Target: RNA polymerase subunit sigma-24 from Actinomycetes (possibly one domain of it).

Target sequence: MQSYDDEFTAFAAAALPQLRRTAYLLCGDWHRAEDTAQDALVRVYRAWTRVEHQGALFAYAMRVTVRLLIDESRRPWRRERPTGEQLDQSDRPDLVLDTASHVADRDEMVRALAALPPRRRACVVLRYYHDLSVNETAEALGCSEGTVKSQTSQALATLRSLLGDAAMEGVRQ

Starting binder sequence: MEEDIETMKAILPYIVEKMEELKEEGRREEGEEMIKFMIRILFHWAKPAGIPDELVEKFINEVEDEEAKEILKKIYERVKER

Backbone model:
């Protein structure tokens, strides 16, 4: 039986955990991450006949997930926050640590990622969480390879500083 | 330079400690994925920071936990290929 519904259901079940995790890294809120991942899957379903013919389904779903989160933050990107100082109505990413703060290194990483602007954050997640090349990341984000290289370079400097500070505080106990 | 080398020396043990915590808690895949993410960030930062491969490898070899050391080596070889 070659119903779109059966093939889609199998794909969605296999893909959802990674899409949800990617969205969580980008937005810091498990509920929003789940909604985004499911919205991306709806878009995969609508595009099924156009995208299905290769293993391209997962790459497409990932690109849609990332773009949905970048689009949601378009208003916020307009208010650049050099130091994250004010602006409650400025779109701070929802950080699970602020509300649930129960746990693991994932919350610490999500907090560090929240210090990055959304496009830069997406570059880091695609490049280093998903281990994509510069070219693959550029295609997923719809930007130049030079932009990806510049964004990842700036992100690495920020993340190195934040992770280094956390490590040094642990030592000085 | 030197500050970057000191940062590497501080972060690597921190990552190893987190790997050990995951192992003791009977870890889930997603915790391991997050640790690998941190390791990739660190190692991909080392090149533009000017830290030579030999020095990174030296720091990895100084890790006492053999299982953690092997994981770090495996990831670093992959980073060098990419």
């Amino acid at each position: 039986m070659q119903s779109y519904d059966d093939e889609f259901t199998a794909f969605a079940a296999a893909a959802l955990p990674q899409l949800r995790r990617t969205a969580y890294l980008l937005c810091g809120d498990w509920h929003r991450a789940e909604d985004t991942a499911q919205d991306a899957l709806v878009r995969v379903y609508r595009a099924w006949t156009r995208v299905e013919h290769q293993g391209a389904l997962f790459a497409y779903a990932m690109r849609v997930t990332v773009r949905l989160l970048i689009d949601e933050s378009r208003r916020p990107w307009r208010r650049e926050r050099p130091t994250g100082e004010q602006l409650d109505q400025s779109d701070r990413p929802d950080l699970v640590l602020d509300t649930a703060s129960h746990v693991a290194d994932r919350d610490e990483m999500v907090r560090a990622l929240a210090a990055l602007p959304p496009r830069r954050r997406a570059c880091v997640v695609l490049r280093y969480y998903h281990d994509l090349s510069v070219n693959e990341t550029a295609e997923a984000l719809g930007c130049s390879e030079g932009t990806v290289k510049s964004q990842t370079s700036q992100a690495l400097a920020t993340l190195r500083s934040l992770l280094g500070d956390a490590a040094m505080e642990g030592v000085r106990q | 330079m030197e500050e970057d080398i000191e940062t590497m020396k501080a972060i690597l043990p921190y990552i190893v400690e987190k790997m050990e915590e995951l192992k003791e808690e009977g870890r889930r895949e997603e915790g391991e994925e997050m640790i690998k993410f941190m390791i990739r960030i660190l190692f991909h930062w080392a090149k533009p920071a000017g830290i030579p491969d030999e020095l990174v490898e030296k720091f990895i070899n100084e890790v006492e936990d053999e299982e953690a050391k092997e994981i770090l080596k495996k990831i670093y070889e992959r980073v060098k290929e990419r």

The structures and the changes in binding described here both came from a structure prediction model; nothing was measured in the laboratory.

### Round 1: p.Tyr14Arg

The replacement p.Tyr14Arg was made in helix 1 of the starting binder, which served as the first template. Tyr14 hydrogen-bonded to the target's Glu108. Judged against the template, the p.Tyr14Arg variant's predicted hold on the target was firmer, and Arg14 was carried forward. The new side chain had no steady contact with the target, so the modelled contacts did not explain the gain. A positive charge in the neighbourhood of acidic Glu108 may have helped at longer range, but this is only an inference.

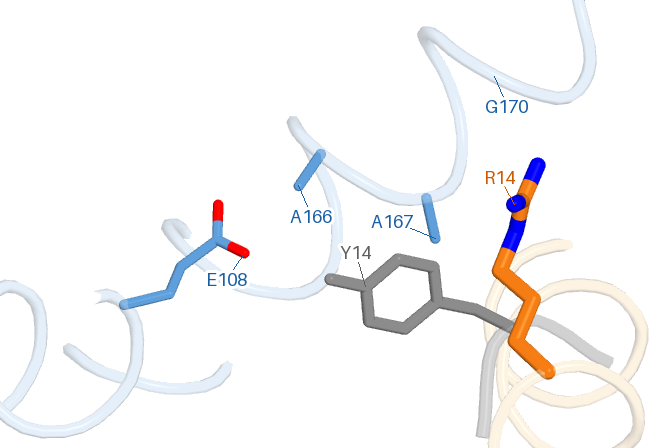
Close-up of p.Tyr14Arg, with the old side chain in gray, the new one in orange and target residues Glu108, Ala166, Ala167 and Gly170 in blue. Only one of the repeated predictions is pictured each time, with dashes for its possible hydrogen bonds; a bond that most other predictions lack is treated as absent in the text.

### Round 2: p.Glu30Asp

In helix 2, the replacement p.Glu30Asp shortened an acidic side chain that packed against the target's Arg21 and formed a salt bridge with its Arg106. The binder with p.Glu30Asp was predicted to bind the target less avidly than the template, so Glu30 was kept. Asp30 still packed against Arg21 and now paired with it, but the salt bridge to Arg106 was gone. Elsewhere, the binder's Arg14 gained a contact with Ala167 and its Arg78 lost packing on Asp131. Aspartate has the same charge as glutamate but is one carbon shorter, which probably limited its reach to Arg106.

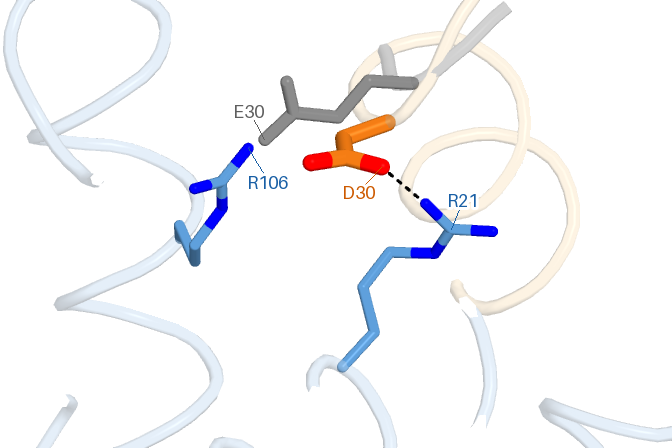
Close-up of p.Glu30Asp beside target residues Arg21 and Arg106.

### Round 3: p.Arg27Lys

The replacement p.Arg27Lys lay in the loop between helices 1 and 2, where Arg27 rested against the target's His102. Predicted summary for p.Arg27Lys: a neutral change. The template stayed as it was, with Arg27. Lys27 had no steady contact with the target, while the binder's Glu25 moved into contact with His102. Since the positive charge was preserved and the lost contact cost nothing noticeable, the arginine's packing on His102 was probably of little consequence.

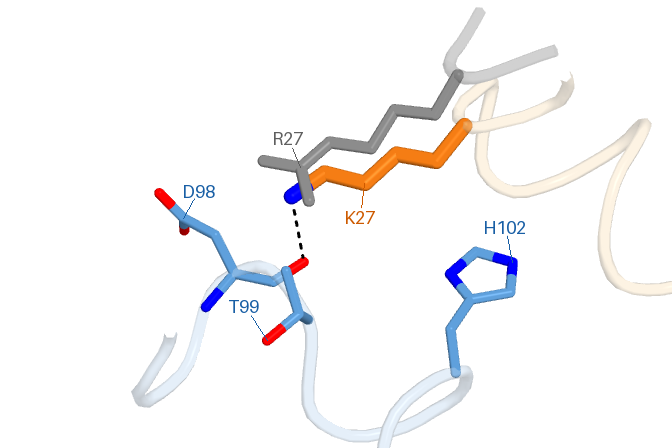
Close-up of p.Arg27Lys beside target residues Asp98, Thr99 and His102.

### Round 4: p.Glu21Lys

The replacement p.Glu21Lys reversed a charge near the end of helix 1, where Glu21 made only marginal contact with the target's Ser101. The model gave reason to expect that p.Glu21Lys made binding to the target much stronger, and Lys21 joined Arg14 in the template. Lys21 packed more fully against Ser101. The binder's Met34 also gained a contact with Arg106, while its Leu22 lost one with His102. Lysine's longer side chain may account for the fuller packing on Ser101, but these small shifts do not explain so large a predicted gain.

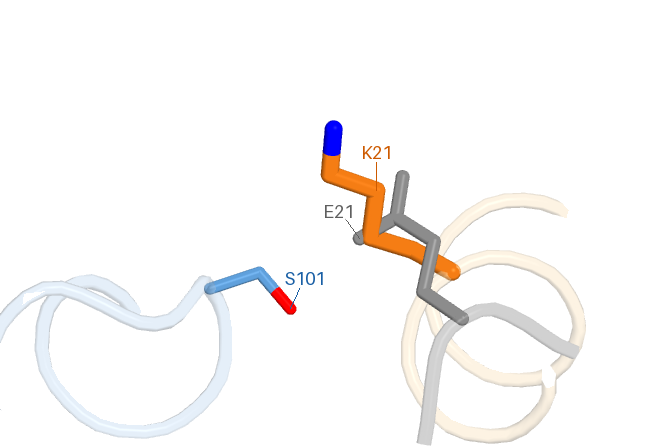
Close-up of p.Glu21Lys beside target residue Ser101.

### Round 5: p.Glu30Lys

Position 30 in helix 2 was changed again, this time by p.Glu30Lys. In the template, Glu30 packed against the target's Arg21, His102 and Arg106 and formed a salt bridge with Arg106. With p.Glu30Lys assessed, the binder was predicted to underperform the template by a wide margin, and Glu30 was retained. Lys30 touched only Arg21, and the salt bridge disappeared, as did the binder's Met34 contact with Arg106. The likely reason is charge: a lysine here would be repelled by the two target arginines that the glutamate attracts.

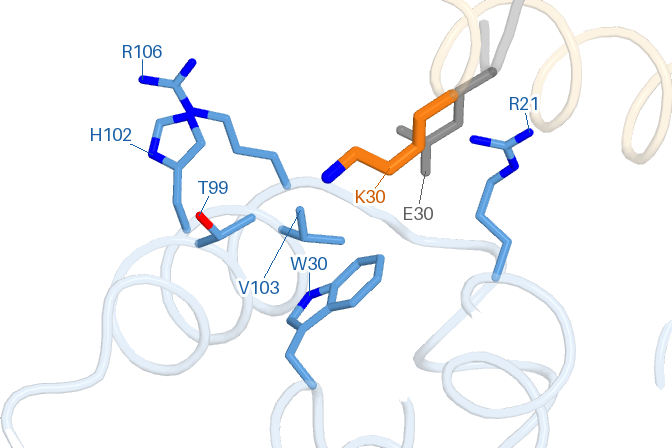
Close-up of p.Glu30Lys beside target residues Arg21, Trp30, Thr99, His102, Val103 and Arg106.

### Round 6: p.Lys18Met

In helix 1, the replacement p.Lys18Met removed a positive charge that packed against the target's Asp105 and formed a salt bridge with it. Judged against the template, the p.Lys18Met variant's predicted hold on the target was looser, and Lys18 stayed. Met18 still packed against Asp105 but could not pair with its charge. At a distance, the binder's Arg82 lost its packing on Asp131. Methionine is similar in length to lysine but uncharged, so the missing salt bridge is the simplest explanation.

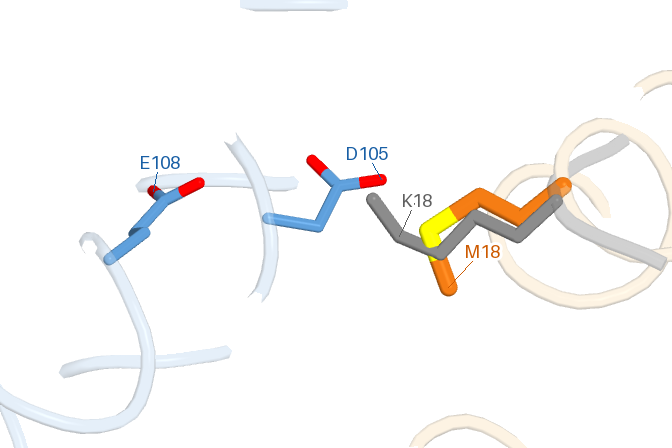
Close-up of p.Lys18Met beside target residues Asp105 and Glu108.

### Round 7: p.Phe37Val

The replacement p.Phe37Val fell at the middle of helix 2. Phe37 was surrounded by the target's Leu25, Met109, Leu113, Val124, Val125, Tyr128 and Tyr129, more target residues than any other binder side chain touched. The binder with p.Phe37Val was predicted to bind the target far less avidly than the template, and Phe37 was kept. The model no longer placed the binder on the target with confidence, so no new contacts can be described. Valine is also apolar, but it is much smaller and has no aromatic ring; it probably left this greasy pocket underfilled.

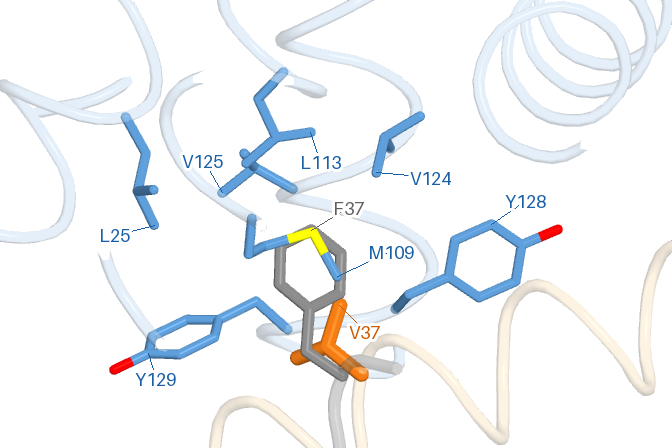
Close-up of p.Phe37Val beside target residues Leu25, Met109, Leu113, Val124, Val125, Tyr128 and Tyr129.

### Round 8: p.Ile41Glu

One helical turn further along helix 2, the replacement p.Ile41Glu put an acid where Ile41 packed against the target's Met109, Tyr128 and Leu159. Predicted summary for p.Ile41Glu: a severe setback. The template kept Ile41. The variant's placement on the target was too uncertain for its contacts to be read. A charged side chain is costly to bury among largely apolar neighbours, which is the probable cause.

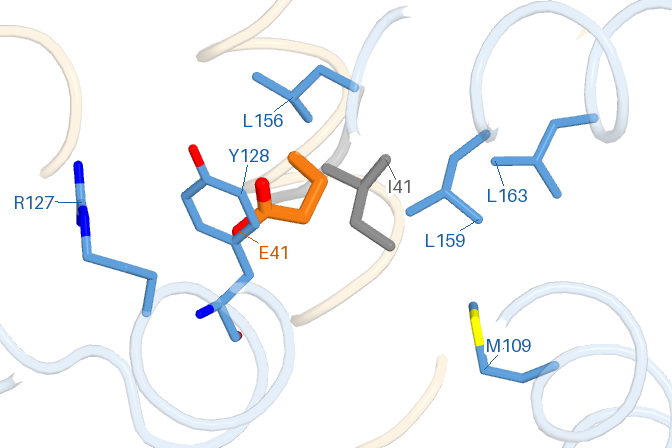
Close-up of p.Ile41Glu, with the variant laid onto the template's pose, beside target residues Met109, Arg127, Tyr128, Leu156, Leu159 and Leu163.

### Round 9: p.Asp4Phe

Near the start of helix 1, the replacement p.Asp4Phe exchanged an acid for a large aromatic residue. Asp4 formed a salt bridge with the target's Arg160. The model gave reason to expect that p.Asp4Phe made binding to the target much weaker, and Asp4 remained in place. Phe4 found no steady contact with the target, and the binder's Met34 lost its packing on Met109. Phenylalanine cannot replace a negative charge opposite an arginine, so the lost salt bridge probably contributed.

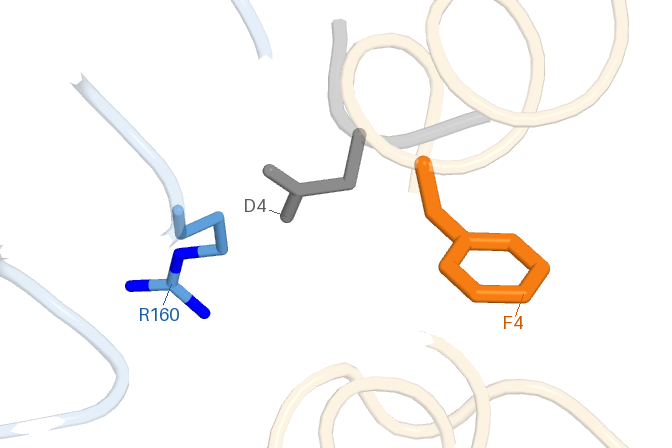
Close-up of p.Asp4Phe beside target residue Arg160.

### Round 10: p.His44Ile

The replacement p.His44Ile was made in helix 2, where His44 packed against the target's Tyr128. With p.His44Ile assessed, the binder was predicted to underperform the template by a wide margin, and His44 was retained. The model lost confidence in how the variant docked. Isoleucine is apolar and lacks histidine's polar ring, which may matter here, but a single contact with Tyr128 does not explain a loss of this size.

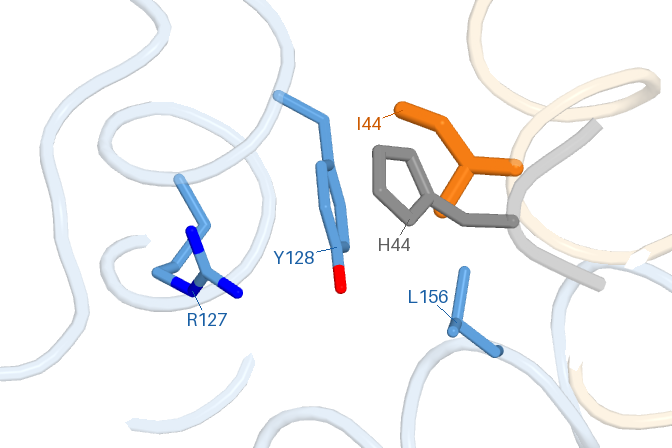
Close-up of p.His44Ile beside target residues Arg127, Tyr128 and Leu156.

### Round 11: p.Thr7Ile

In helix 1, the replacement p.Thr7Ile substituted an apolar side chain for Thr7, which hydrogen-bonded to the target's Arg160. Judged against the template, the p.Thr7Ile variant's predicted hold on the target was firmer, and Ile7 was added to Arg14 and Lys21 in the template. Ile7 gave up the hydrogen bond and packed against Gly164 instead, while the binder's Arg82 lost its packing on Asp131. The larger, greasier side chain probably suited this stretch of the target, where Ala167 and Met168 also lie close by.

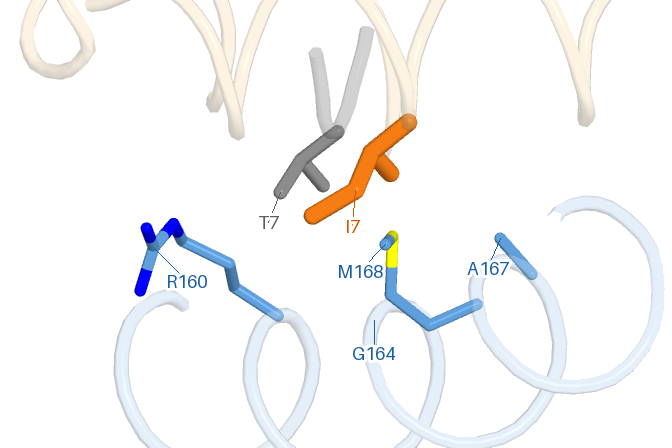
Close-up of p.Thr7Ile beside target residues Arg160, Gly164, Ala167 and Met168.

### Round 12: p.His44Trp

Position 44 in helix 2 was revisited with p.His44Trp, again replacing the histidine that packed against the target's Tyr128. The binder with p.His44Trp was predicted to bind the target far less avidly than the template, so His44 stayed. Once more, no trustworthy placement emerged. Tryptophan is aromatic but much bulkier than histidine, and may not have fitted. Together with the isoleucine result, this suggests that neither greasiness nor an aromatic ring is enough at this position.

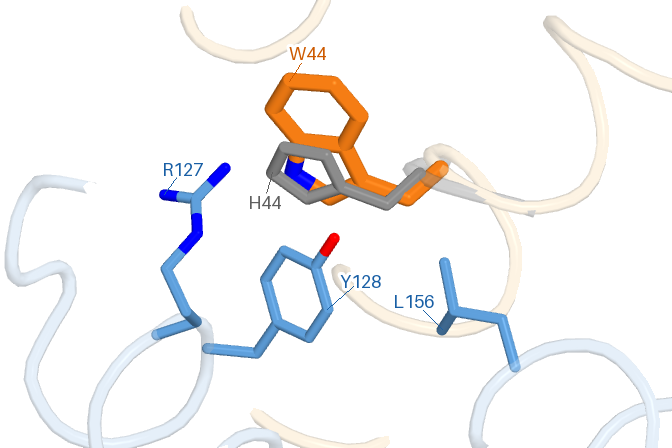
Close-up of p.His44Trp beside target residues Arg127, Tyr128 and Leu156.

### Round 13: p.Ile41Val

The replacement p.Ile41Val returned to helix 2 with a far gentler change to the residue packed against the target's Met109, Tyr128 and Leu159. Predicted summary for p.Ile41Val: a severe setback. Ile41 was kept. Val41 still touched Tyr128 and Leu159 but no longer reached Met109. The binder's Glu6 and Ile7 gained contacts with Met168, while Glu30 lost its contact with His102. Valine is one carbon smaller than isoleucine, which probably explains the missing Met109 contact, though the size of the loss is surprising for so small a change.

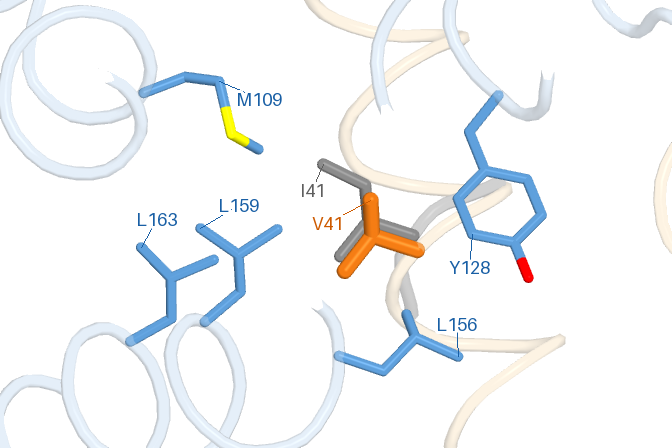
Close-up of p.Ile41Val beside target residues Met109, Tyr128, Leu156, Leu159 and Leu163.

### Round 14: p.Ala49Asp

The replacement p.Ala49Asp lay further along helix 2, at a residue with no steady contact with the target. The model gave reason to expect that p.Ala49Asp made binding to the target much weaker, and Ala49 was retained. The variant could not be docked with confidence. Target contacts offer no explanation; a larger, charged side chain may have disturbed the binder's own packing, but that remains a guess.

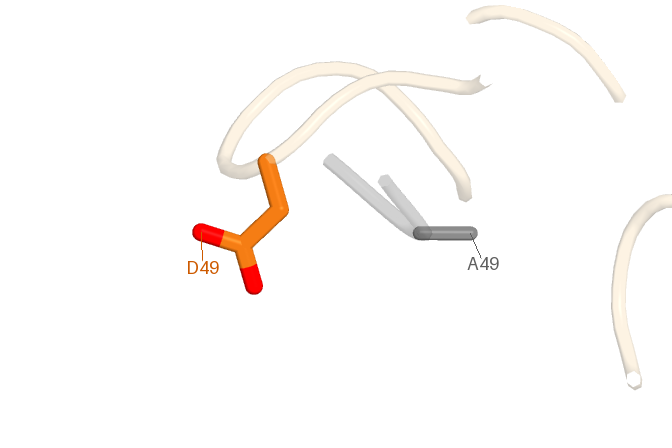
Close-up of p.Ala49Asp, with the variant laid onto the template's pose and no target residue close enough to be drawn.

### Round 15: p.Glu25Lys

At the end of helix 1, the replacement p.Glu25Lys reversed the charge of a residue that packed against the target's Ser101 and hydrogen-bonded to it. With p.Glu25Lys assessed, the binder was predicted to underperform the template, and Glu25 was kept. Lys25 had no steady contact with the target, and the binder's Glu30 lost its contact with His102. The lost hydrogen bond is a plausible reason. Lysine packed well on the same serine from position 21, so the serine does not simply reject lysine; the position matters.

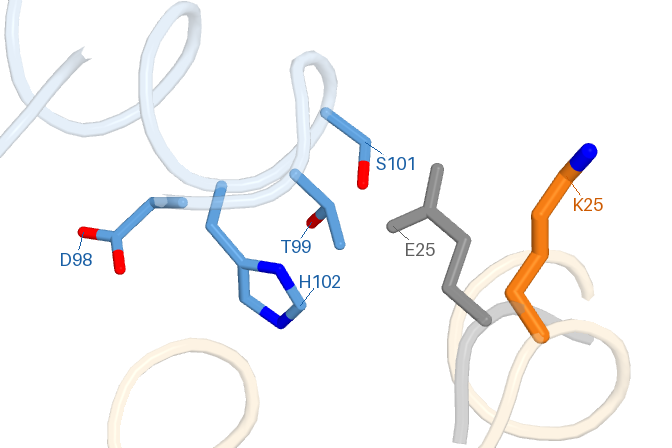
Close-up of p.Glu25Lys beside target residues Asp98, Thr99, Ser101 and His102.

### Final design

The best design carried p.Tyr14Arg, p.Glu21Lys and p.Thr7Ile, and was predicted to bind far more strongly than the starting binder.

Final binder sequence: MEEDIEIMKAILPRIVEKMEKLKEEGRREEGEEMIKFMIRILFHWAKPAGIPDELVEKFINEVEDEEAKEILKKIYERVKER

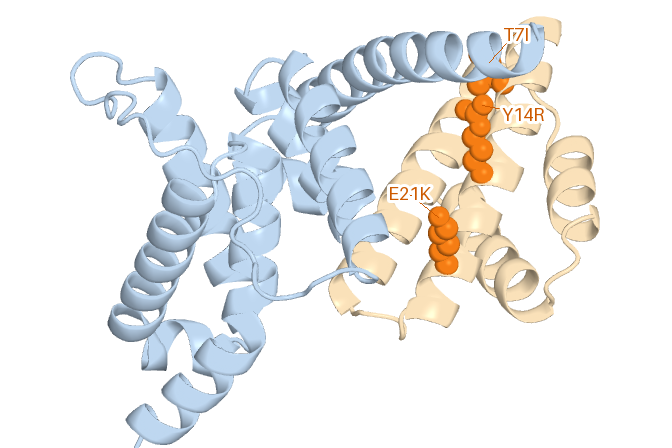
The whole final complex, with the target in pale blue, the binder in pale orange and the side chains that differ from the start as orange spheres.

### What this target wants from a binder

The predictions favor an apolar core on helix 2. Position 37 needs a large aromatic side chain to fill the pocket around Met109, Val124 and Tyr128; valine was too small. Position 41 needs isoleucine, as both a shorter apolar residue and an acid failed there. Histidine is favored at 44, for reasons the contacts leave open.

Around that core, charges should oppose those of the target. Glutamate suits position 30, facing Arg21 and Arg106, and aspartate suits position 4, facing Arg160. Lysine suits position 18, facing Asp105. On helix 1, the predictions also favor isoleucine at 7, lysine at 21, glutamate at 25 and, less explicably, arginine at 14. Position 27 tolerates either arginine or lysine. The contacts of Arg40, Arg78 and Arg82 around Asp131 look useful but were never tested by replacement.

The changes to avoid are trimming or charging the apolar core, reversing the charge at position 30, and placing an acid at position 49, even though that residue does not touch the target.